Engineer: How does a small helical binder cover a sheet where aromatic and aliphatic side chains lie beside charged arginines? That is the problem posed by this site on the pilus assembly protein PilZ from Pseudomonas marincola.

The target sequence is: MDERRQQNRYNTELQLEVYDLHSEEYLGRVVDLSSEGFMLFCNTEIAVDSIIAGRLKCAQTIEGLSDITFGAECLWSRPGADGQHGWAGFHIIDLAEEHEATLQALLKLH

The starting minibinder is: SKLDRIIRILREYMPDFPGLIASFESMVRYVGLSVITDSTLDVLMEAAGVDSEELRRRVMEVLQ

Here is the predicted structure of the unmutated complex.
């Protein structure tokens, strides 16, 4: 068994989820995150060029880590054949200044 | 192709989830093989109810 795979499994316990800020609908699970954007594994179709207001939540309780609210534009979307289990990429276009430090801390945990 | 080999492996481990595999394939063709990471495989396997280190290893070997 590869030690690097076990170390990555420790890091993958940091589960990040995105919810629509206003409806509180679960949009999906984050599978890639950077300061510029993220990729989402989602159960709802998200239209290319749409703008969402979202809440990024970590399933684990981490000292100093709170929810992050943001605005993002969907850059690409590949919906699932059955209307579920799609993939979408987002560019973060609005992030409150007080949340920038939280995002950077979150990125360092990976 | 590498993607075709990976898709064949996925069909072996998740034969009841052709729609999930098709959406993953579409995403990889659009974005590129670099999107295939431990994180994307984790959510794929969770959706299929599969937890297989062998699947992960075989996919990563193709990507070498």
């Amino acid at each position: 068994m590869d030690e690097r795979r076990q170390q990555n499994r420790y890091n993958t316990e940091l589960q990040l989820e995105v919810y629509d800020l206003h409806s509180e609908e679960y949009l999906g699970r984050v599978v890639d995150l950077s300061s510029e954007g993220f990729m989402l594994f989602c159960n709802t179709e998200i239209a290319v060029d749409s703008i969402i207001a979202g809440r990024l939540k970590c399933a684990q309780t981490i000292e100093g880590l709170s929810d992050i609210t943001f605005g993002a534009e969907c850059l690409w979307s590949r919906p699932g054949a059955d209307g579920q289990h799609g993939w979408a990429g987002f560019h973060i276009i609005d992030l409150a200044e007080e949340h920038e430090a939280t995002l950077q801390a979150l990125l360092k945990l990976h | 192709s590498k993607l075709d080999r990976i898709i064949r492996i996925l069909r072996e481990y998740m034969p009841d989830f052709p729609g999930l595999i098709a959406s993953f394939e579409s995403m990889v063709r659009y974005v590129g093989l670099s999107v295939i990471t431990d994180s994307t495989l984790d959510v794929l396997m969770e959706a299929a109810g599969v937890d297989s280190e062998e699947l992960r290893r075989r996919v990563m070997e193709v990507l070498q």

Analyst: All structures and binding outcomes here are computed, not measured. The binder meets the sheet mainly through its second and third helices. Each mutant carries substitutions in the binder and is compared with the reference, the best design so far.

Engineer: Binder Val43, in helix 3, touches target Arg29, Val31, Phe41 and Trp87. How would you characterise the effect of V43K?

Analyst: Unfavourable: predicted binding suffers greatly. No reliable bound arrangement emerges, probably because lysine brings a charge into a largely nonpolar spot beside a target arginine.

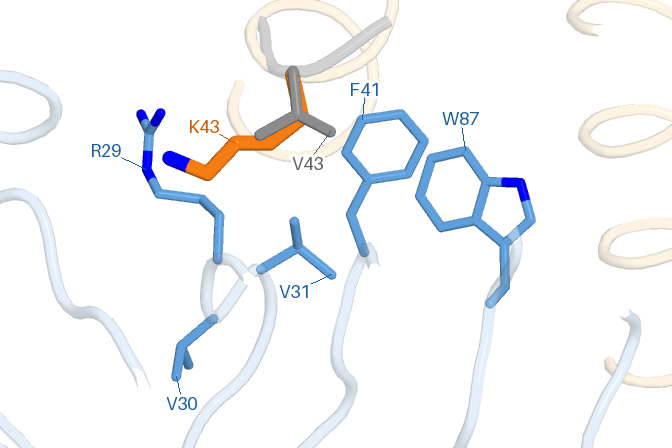
V43K laid onto the reference pose, with the old side chain gray, the new one orange, and target Arg29, Val31, Phe41 and Trp87 blue. Only one of the repeated predictions is pictured each time, with dashes for its possible hydrogen bonds; the description keeps to bonds found in a majority of the models.

Engineer: In helix 3, binder Ser39 touches target Val31, Thr40 touches target Val31 and Trp87, and Asp42 has no lasting partner. S39N, T40V and D42N together would impair recognition. True?

Analyst: Not true; predicted recognition improves, and this mutant becomes the reference. The substituted positions keep their contacts, and binder Met27 gains target Met39. Valine may suit the nonpolar surface better than threonine, but no substitution can take sole credit.

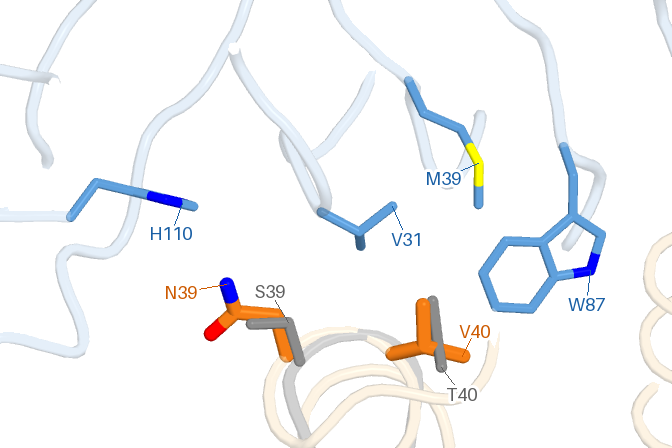
T40V and S39N with target Val31, Met39, Trp87 and His110.

Engineer: Binder Val40 now rests against target Val31 and Trp87. Is binding up, down or flat after V40I?

Analyst: Down, in the prediction. Isoleucine also reaches target Met39, and binder Asn39 hydrogen-bonds to the target backbone, but binder Val43 loses target Trp87. The extra bulk may disturb neighbouring packing.

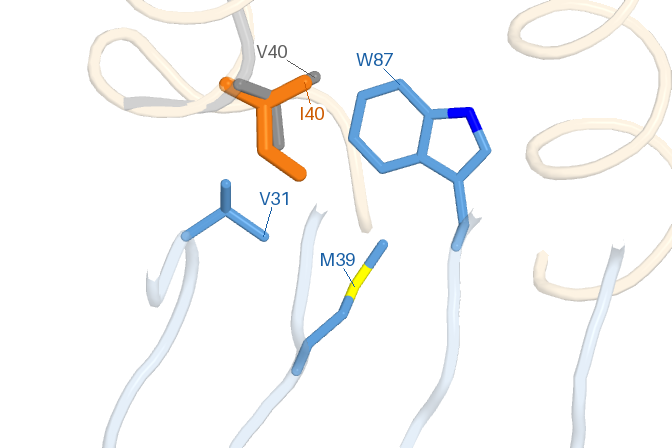
V40I with target Val31, Met39 and Trp87.

Engineer: Binder Leu20, in helix 2, touches target Phe41 and His85; in helix 3, Asn39 meets target Val31 and Ala47 meets target Phe41. Judge L20Q, N39Q and A47I together: does binding drop?

Analyst: Yes, predicted binding drops sharply. Binder Gln20 hydrogen-bonds to the backbone of target Ala81 and His85, Gln39 bonds to target Glu13 and the Leu14 backbone, and Ile47 adds target His85. Binder Ser23 trades its backbone partner, target His85, for Pro79. The new polar contacts may not repay the disturbed fit.

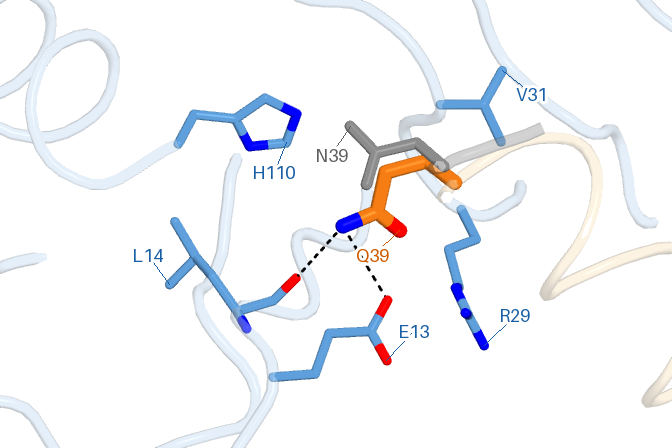
N39Q with target Glu13, Leu14 and Val31.

Engineer: Return to binder Val40, against target Val31 and Trp87, and characterise V40S.

Analyst: Strongly unfavourable for modelled binding. Serine only grazes those residues, while binder Leu20 loses target His85 and binder Met27 loses target Arg78. With isoleucine also falling short, the position appears to prefer a nonpolar group of valine's size.

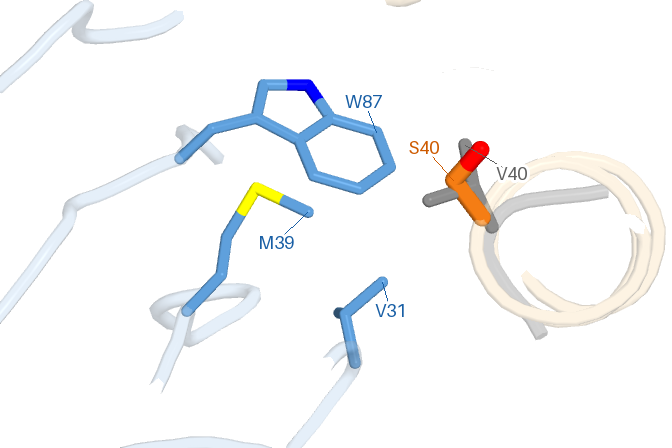
V40S with target Val31, Met39 and Trp87.

Engineer: Binder Phe24, in helix 2, leans on target Trp87. Is it true that F24L would impair recognition?

Analyst: True, recognition is predicted to weaken. Leucine keeps that contact, and hydrogen bonds appear from the binder's Ser23 backbone to target Trp87 and from binder Asn39 to the target's Val31 backbone. Phenylalanine's broad ring may simply fit better.

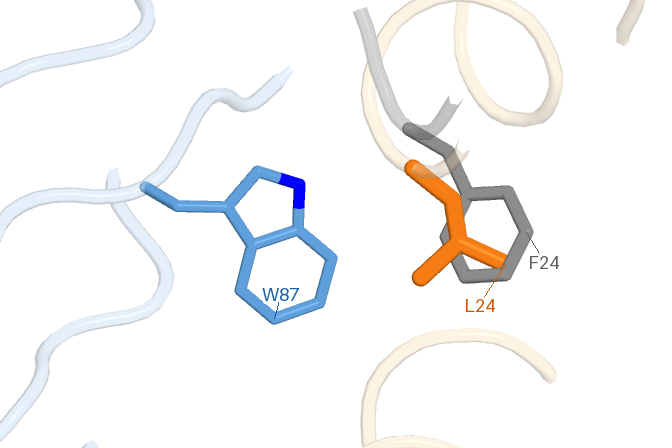
F24L with target Trp87.

Engineer: Binder Phe24 touches target Trp87, Asn39 touches target Val31, and Val43 touches both plus target Arg29 and Phe41. Up, down or flat after F24W, N39M and V43F?

Analyst: Predicted binding is far down. The new aromatics keep the same partners, while the methionine moves to target Asp32 and His110. Crowding is plausible, though the contacts do not single out a cause.

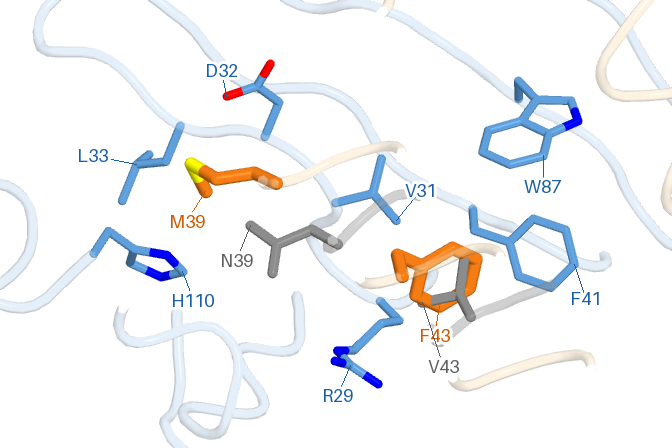
V43F and N39M with target Arg29, Val31, Asp32, Phe41, Trp87 and His110.

Engineer: The binder's own Val31, in helix 2, touches target Trp76. Its Asn39 meets target Val31, and its Leu44, in helix 3, grazes target Trp87. Does binding drop with V31A, N39Y and L44Y?

Analyst: Yes, steeply, in the model, which cannot place this mutant with confidence. Trimming one nonpolar contact while adding bulky tyrosines may spoil the fit.

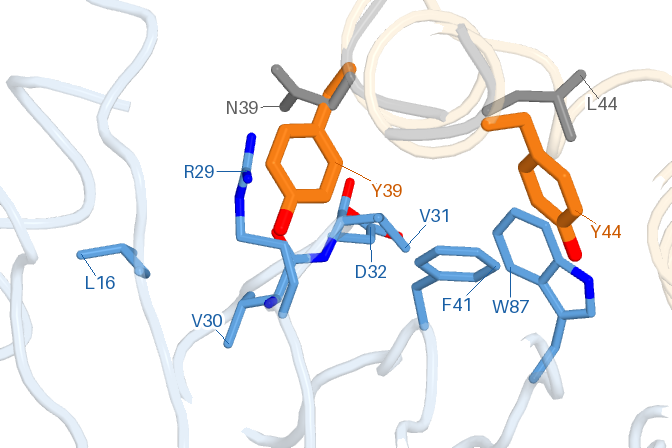
N39Y and L44Y laid onto the reference pose, with target Val31, Phe41 and Trp87.

Engineer: Binder Leu20 lies against target Phe41 and His85, its loop residue Thr37 skims target Val31, and its Asn42 has no stable partner. Characterise L20R, T37K and N42S together.

Analyst: Unfavourable: computed binding suffers badly. Binder Lys37 forms a salt bridge with target Asp32, but Arg20 exchanges leucine's packing for a bond from its backbone to target Gln84. Binder Ser23 also loses its bond to target Trp87. These losses probably outweigh the new charge pair.

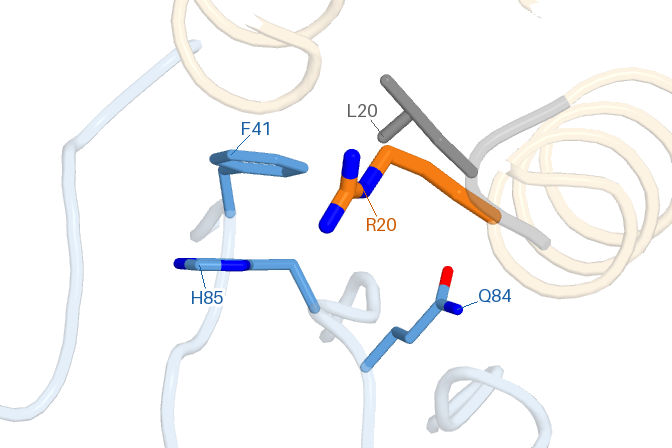
L20R with target Phe41, Gln84 and His85.

Engineer: Binder Leu20 and Ala47 share target Phe41, with Leu20 also on target His85. Binder Tyr30, in helix 2, meets target Trp76 and Arg78. L20F, Y30F and A47L would impair recognition. True?

Analyst: True, and severely, by prediction. Binder Phe30 keeps its partners, and Phe20 and Leu47 touch only target Phe41. Binder Val43 loses target Phe41 and Trp87, and binder Asn39 loses target Val31. The larger side chains may prop helix 3 away from the sheet.

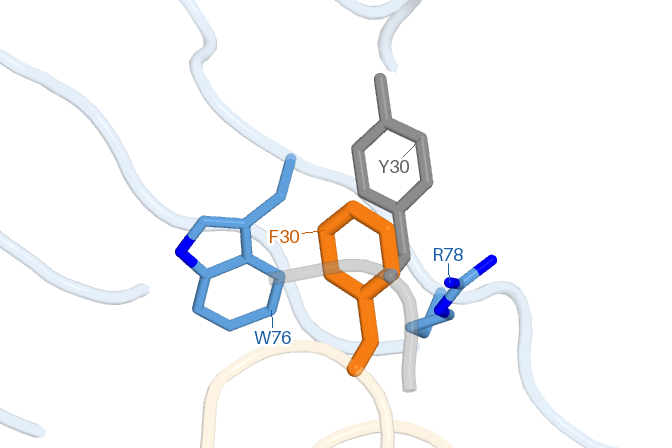
Y30F with target Trp76 and Arg78.

Engineer: Binder Val31 sits against target Trp76. Up, down or flat after V31Y?

Analyst: Far down, as modelled. Tyrosine adds target Met39, but binder Met27 loses target Arg78. The ring may be too large here, although the contacts alone do not explain so big a fall.

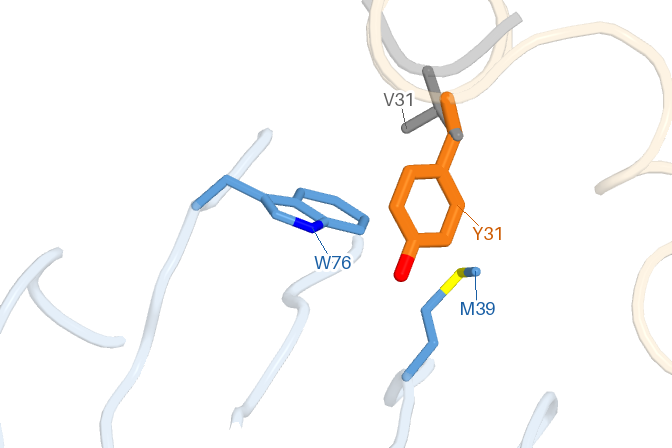
V31Y with target Met39 and Trp76.

Engineer: Judge F24Y, at the binder phenylalanine touching target Trp87. Does binding drop?

Analyst: Yes, it is predicted to drop. Tyrosine keeps the contact, but binder Leu20 loses target His85. Together with the leucine result, this suggests a preference for phenylalanine's shape without an added hydroxyl.

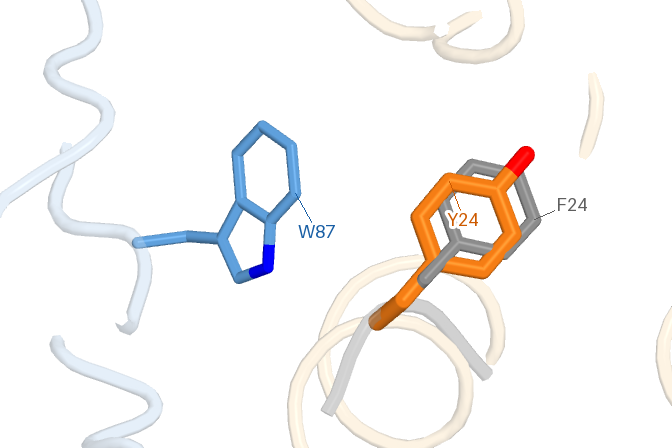
F24Y with target Trp87.

Engineer: Binder Phe24 meets target Trp87, loop residue Val35 meets target Met39, and Val43 sits among target Arg29, Val31, Phe41 and Trp87. Characterise F24L, V35A and V43D together.

Analyst: Very unfavourable for predicted binding, with no dependable placement on the target. As with lysine, burying a charge at binder position 43 is a likely cost, but F24L is already harmful alone.

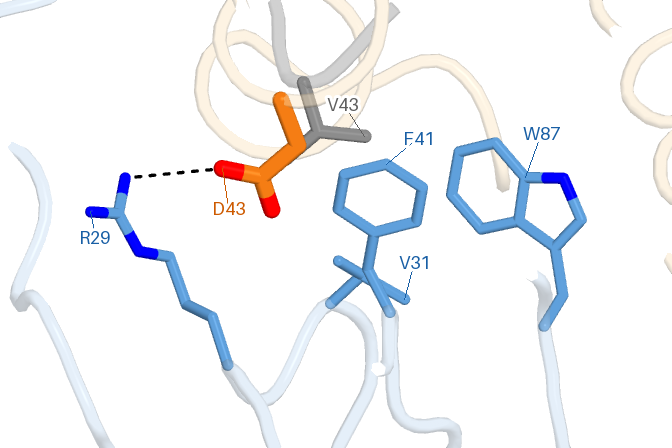
V43D with target Arg29, Val31, Phe41 and Trp87.

Engineer: In the reference, binder Ser26 on helix 2 only brushes target Arg78. S26D would impair recognition. True?

Analyst: Not true; recognition is expected to improve, and this mutant becomes the reference. Aspartate forms a salt bridge with that arginine, which apparently outweighs the arginine's lost contact with binder Met27.

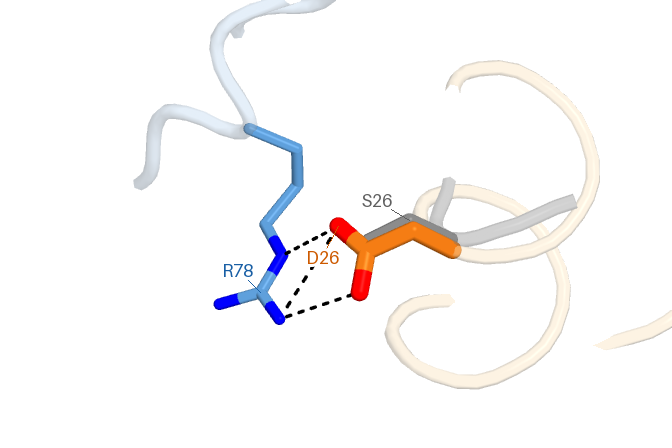
S26D with target Arg78.

Engineer: Binder Met27, in helix 2, touches target Met39, Trp76 and Trp87. In helix 3, Val40 touches target Val31 and Trp87, and Glu46 pairs with target Arg29. Up, down or flat after M27F, V40N and E46R?

Analyst: Predicted binding is far down, and the binder shifts. Its Phe27 keeps the same partners, its Asn40 bonds to the backbone of target Val31 but leaves Trp87, and its Arg46 lies near target Arg29. Binder Ser23, Val35 and Asn39 also lose contacts. Charge repulsion and poorer packing could both contribute.

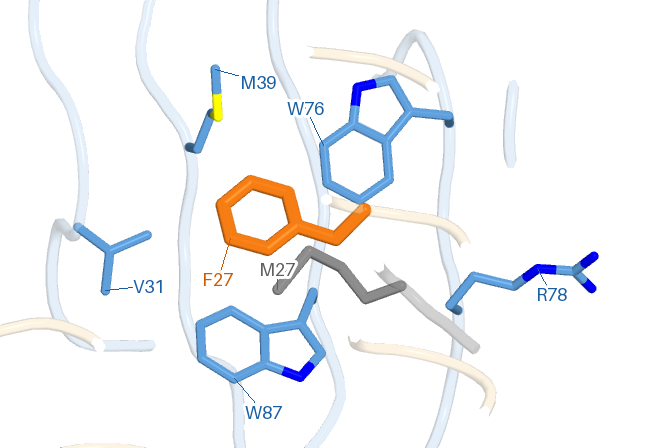
M27F with target Met39, Trp76, Arg78 and Trp87.

Engineer: Binder Val35 touches target Met39 from the loop. Judge V35T: does binding drop?

Analyst: No, predicted binding holds about steady, and the reference keeps valine. Threonine makes no persistent contact, suggesting that this loop contact contributes little.

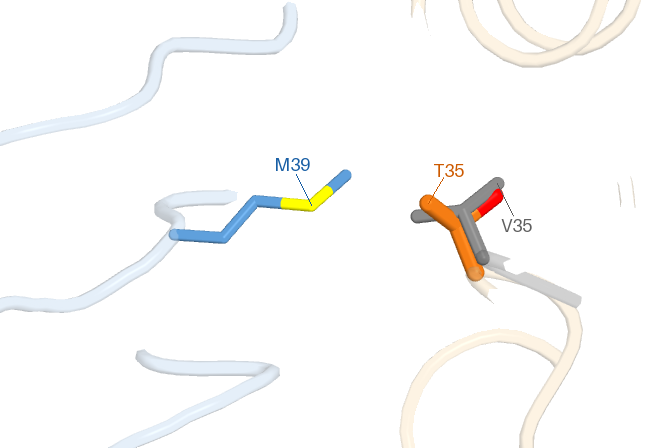
V35T with target Met39.

Engineer: Binder Ser23, in helix 2, hydrogen-bonds to target Trp87 and the backbone of target His85. Characterise S23W.

Analyst: Unfavourable: expected binding suffers heavily, and no convincing complex forms. Tryptophan removes the hydroxyl and is probably too large for the space.

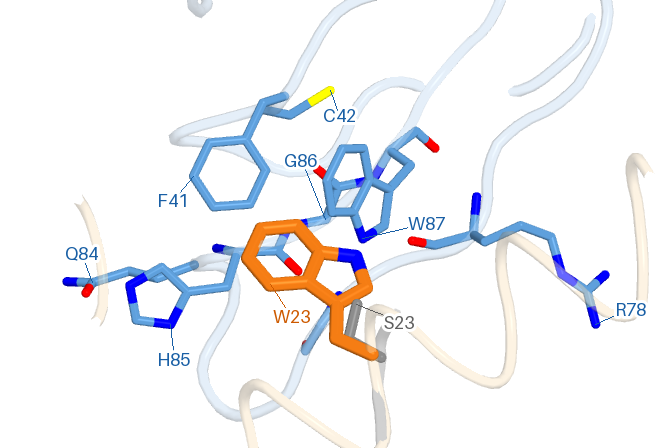
S23W laid onto the reference pose, with target His85, Gly86 and Trp87.

Engineer: Binder Ser23 makes those same bonds, Leu20 touches target Phe41 and His85, and Glu46 pairs with target Arg29. Would L20F, S23K and E46D impair recognition?

Analyst: They would, greatly, according to the model, which leaves the bound position uncertain. Losing the small serine may again matter, though the bulkier ring and shorter acid could share the blame.

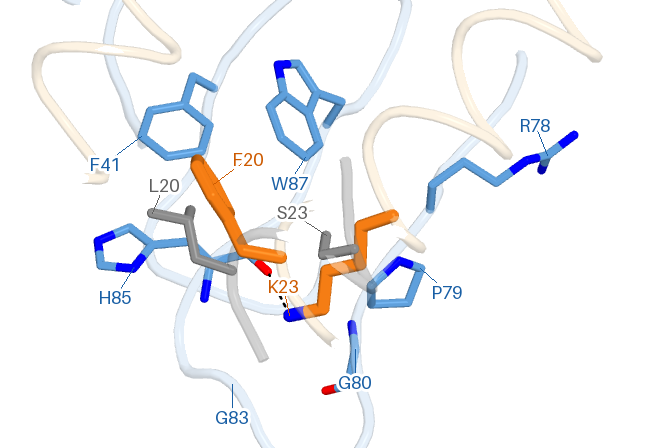
S23K and L20F with target Phe41, Arg78, His85 and Trp87.

Engineer: Binder Tyr30 lies against target Trp76 and Arg78. Up, down or flat after Y30Q?

Analyst: Down, by prediction. Glutamine keeps both partners and hydrogen-bonds to the arginine, which regains binder Met27 but loses its salt bridge with binder Asp26. The new bond seems a poor exchange for that bridge and the aromatic ring.

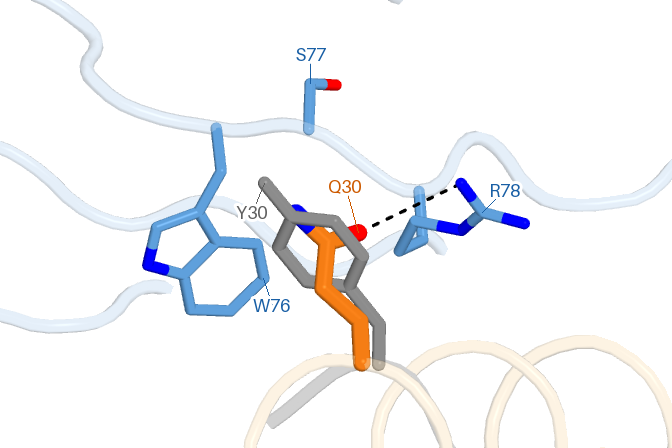
Y30Q with target Trp76, Ser77 and Arg78.

Engineer: Which design comes out best overall?

Analyst: The one carrying S26D, S39N, T40V and D42N. It is predicted to bind far better than the start, with a confidently modelled interface.

Its sequence is: SKLDRIIRILREYMPDFPGLIASFEDMVRYVGLSVITDNVLNVLMEAAGVDSEELRRRVMEVLQ

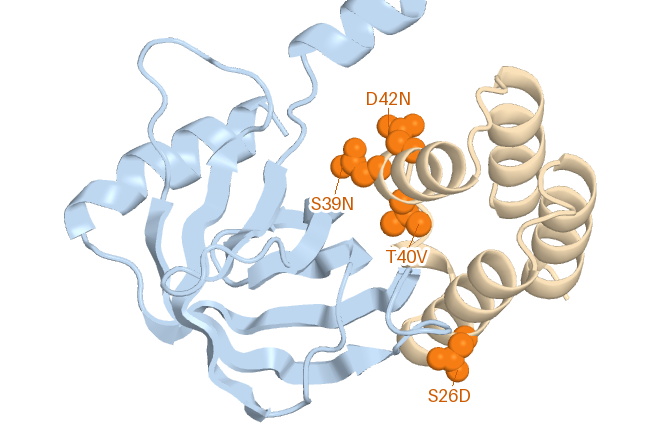
The whole final complex, with the target pale blue, the binder pale orange and side chains that differ from the start as orange spheres.

Engineer: What does this target want from a binder?

Analyst: The predictions favour a closely fitted nonpolar face over target Val31, Phe41, Trp76 and Trp87. On the binder, that means compact valines at 31, 40 and 43, phenylalanine at 24 and an aromatic ring at 30. Binder Leu20, Met27, Leu44 and Ala47 complete the face, though none is varied alone, while loop position 35 tolerates threonine.

Around that face, they favour the binder's small, hydrogen-bonding Ser23 and acids opposite the arginines: Asp26 for target Arg78 and, on less direct evidence, Glu46 for target Arg29. They disfavour charge at binder position 43, a polar or larger residue at 40, and bulk at 23 or 31. Extra hydrogen bonds or salt bridges tend not to improve predicted binding when existing packing or polar contacts are lost along the way.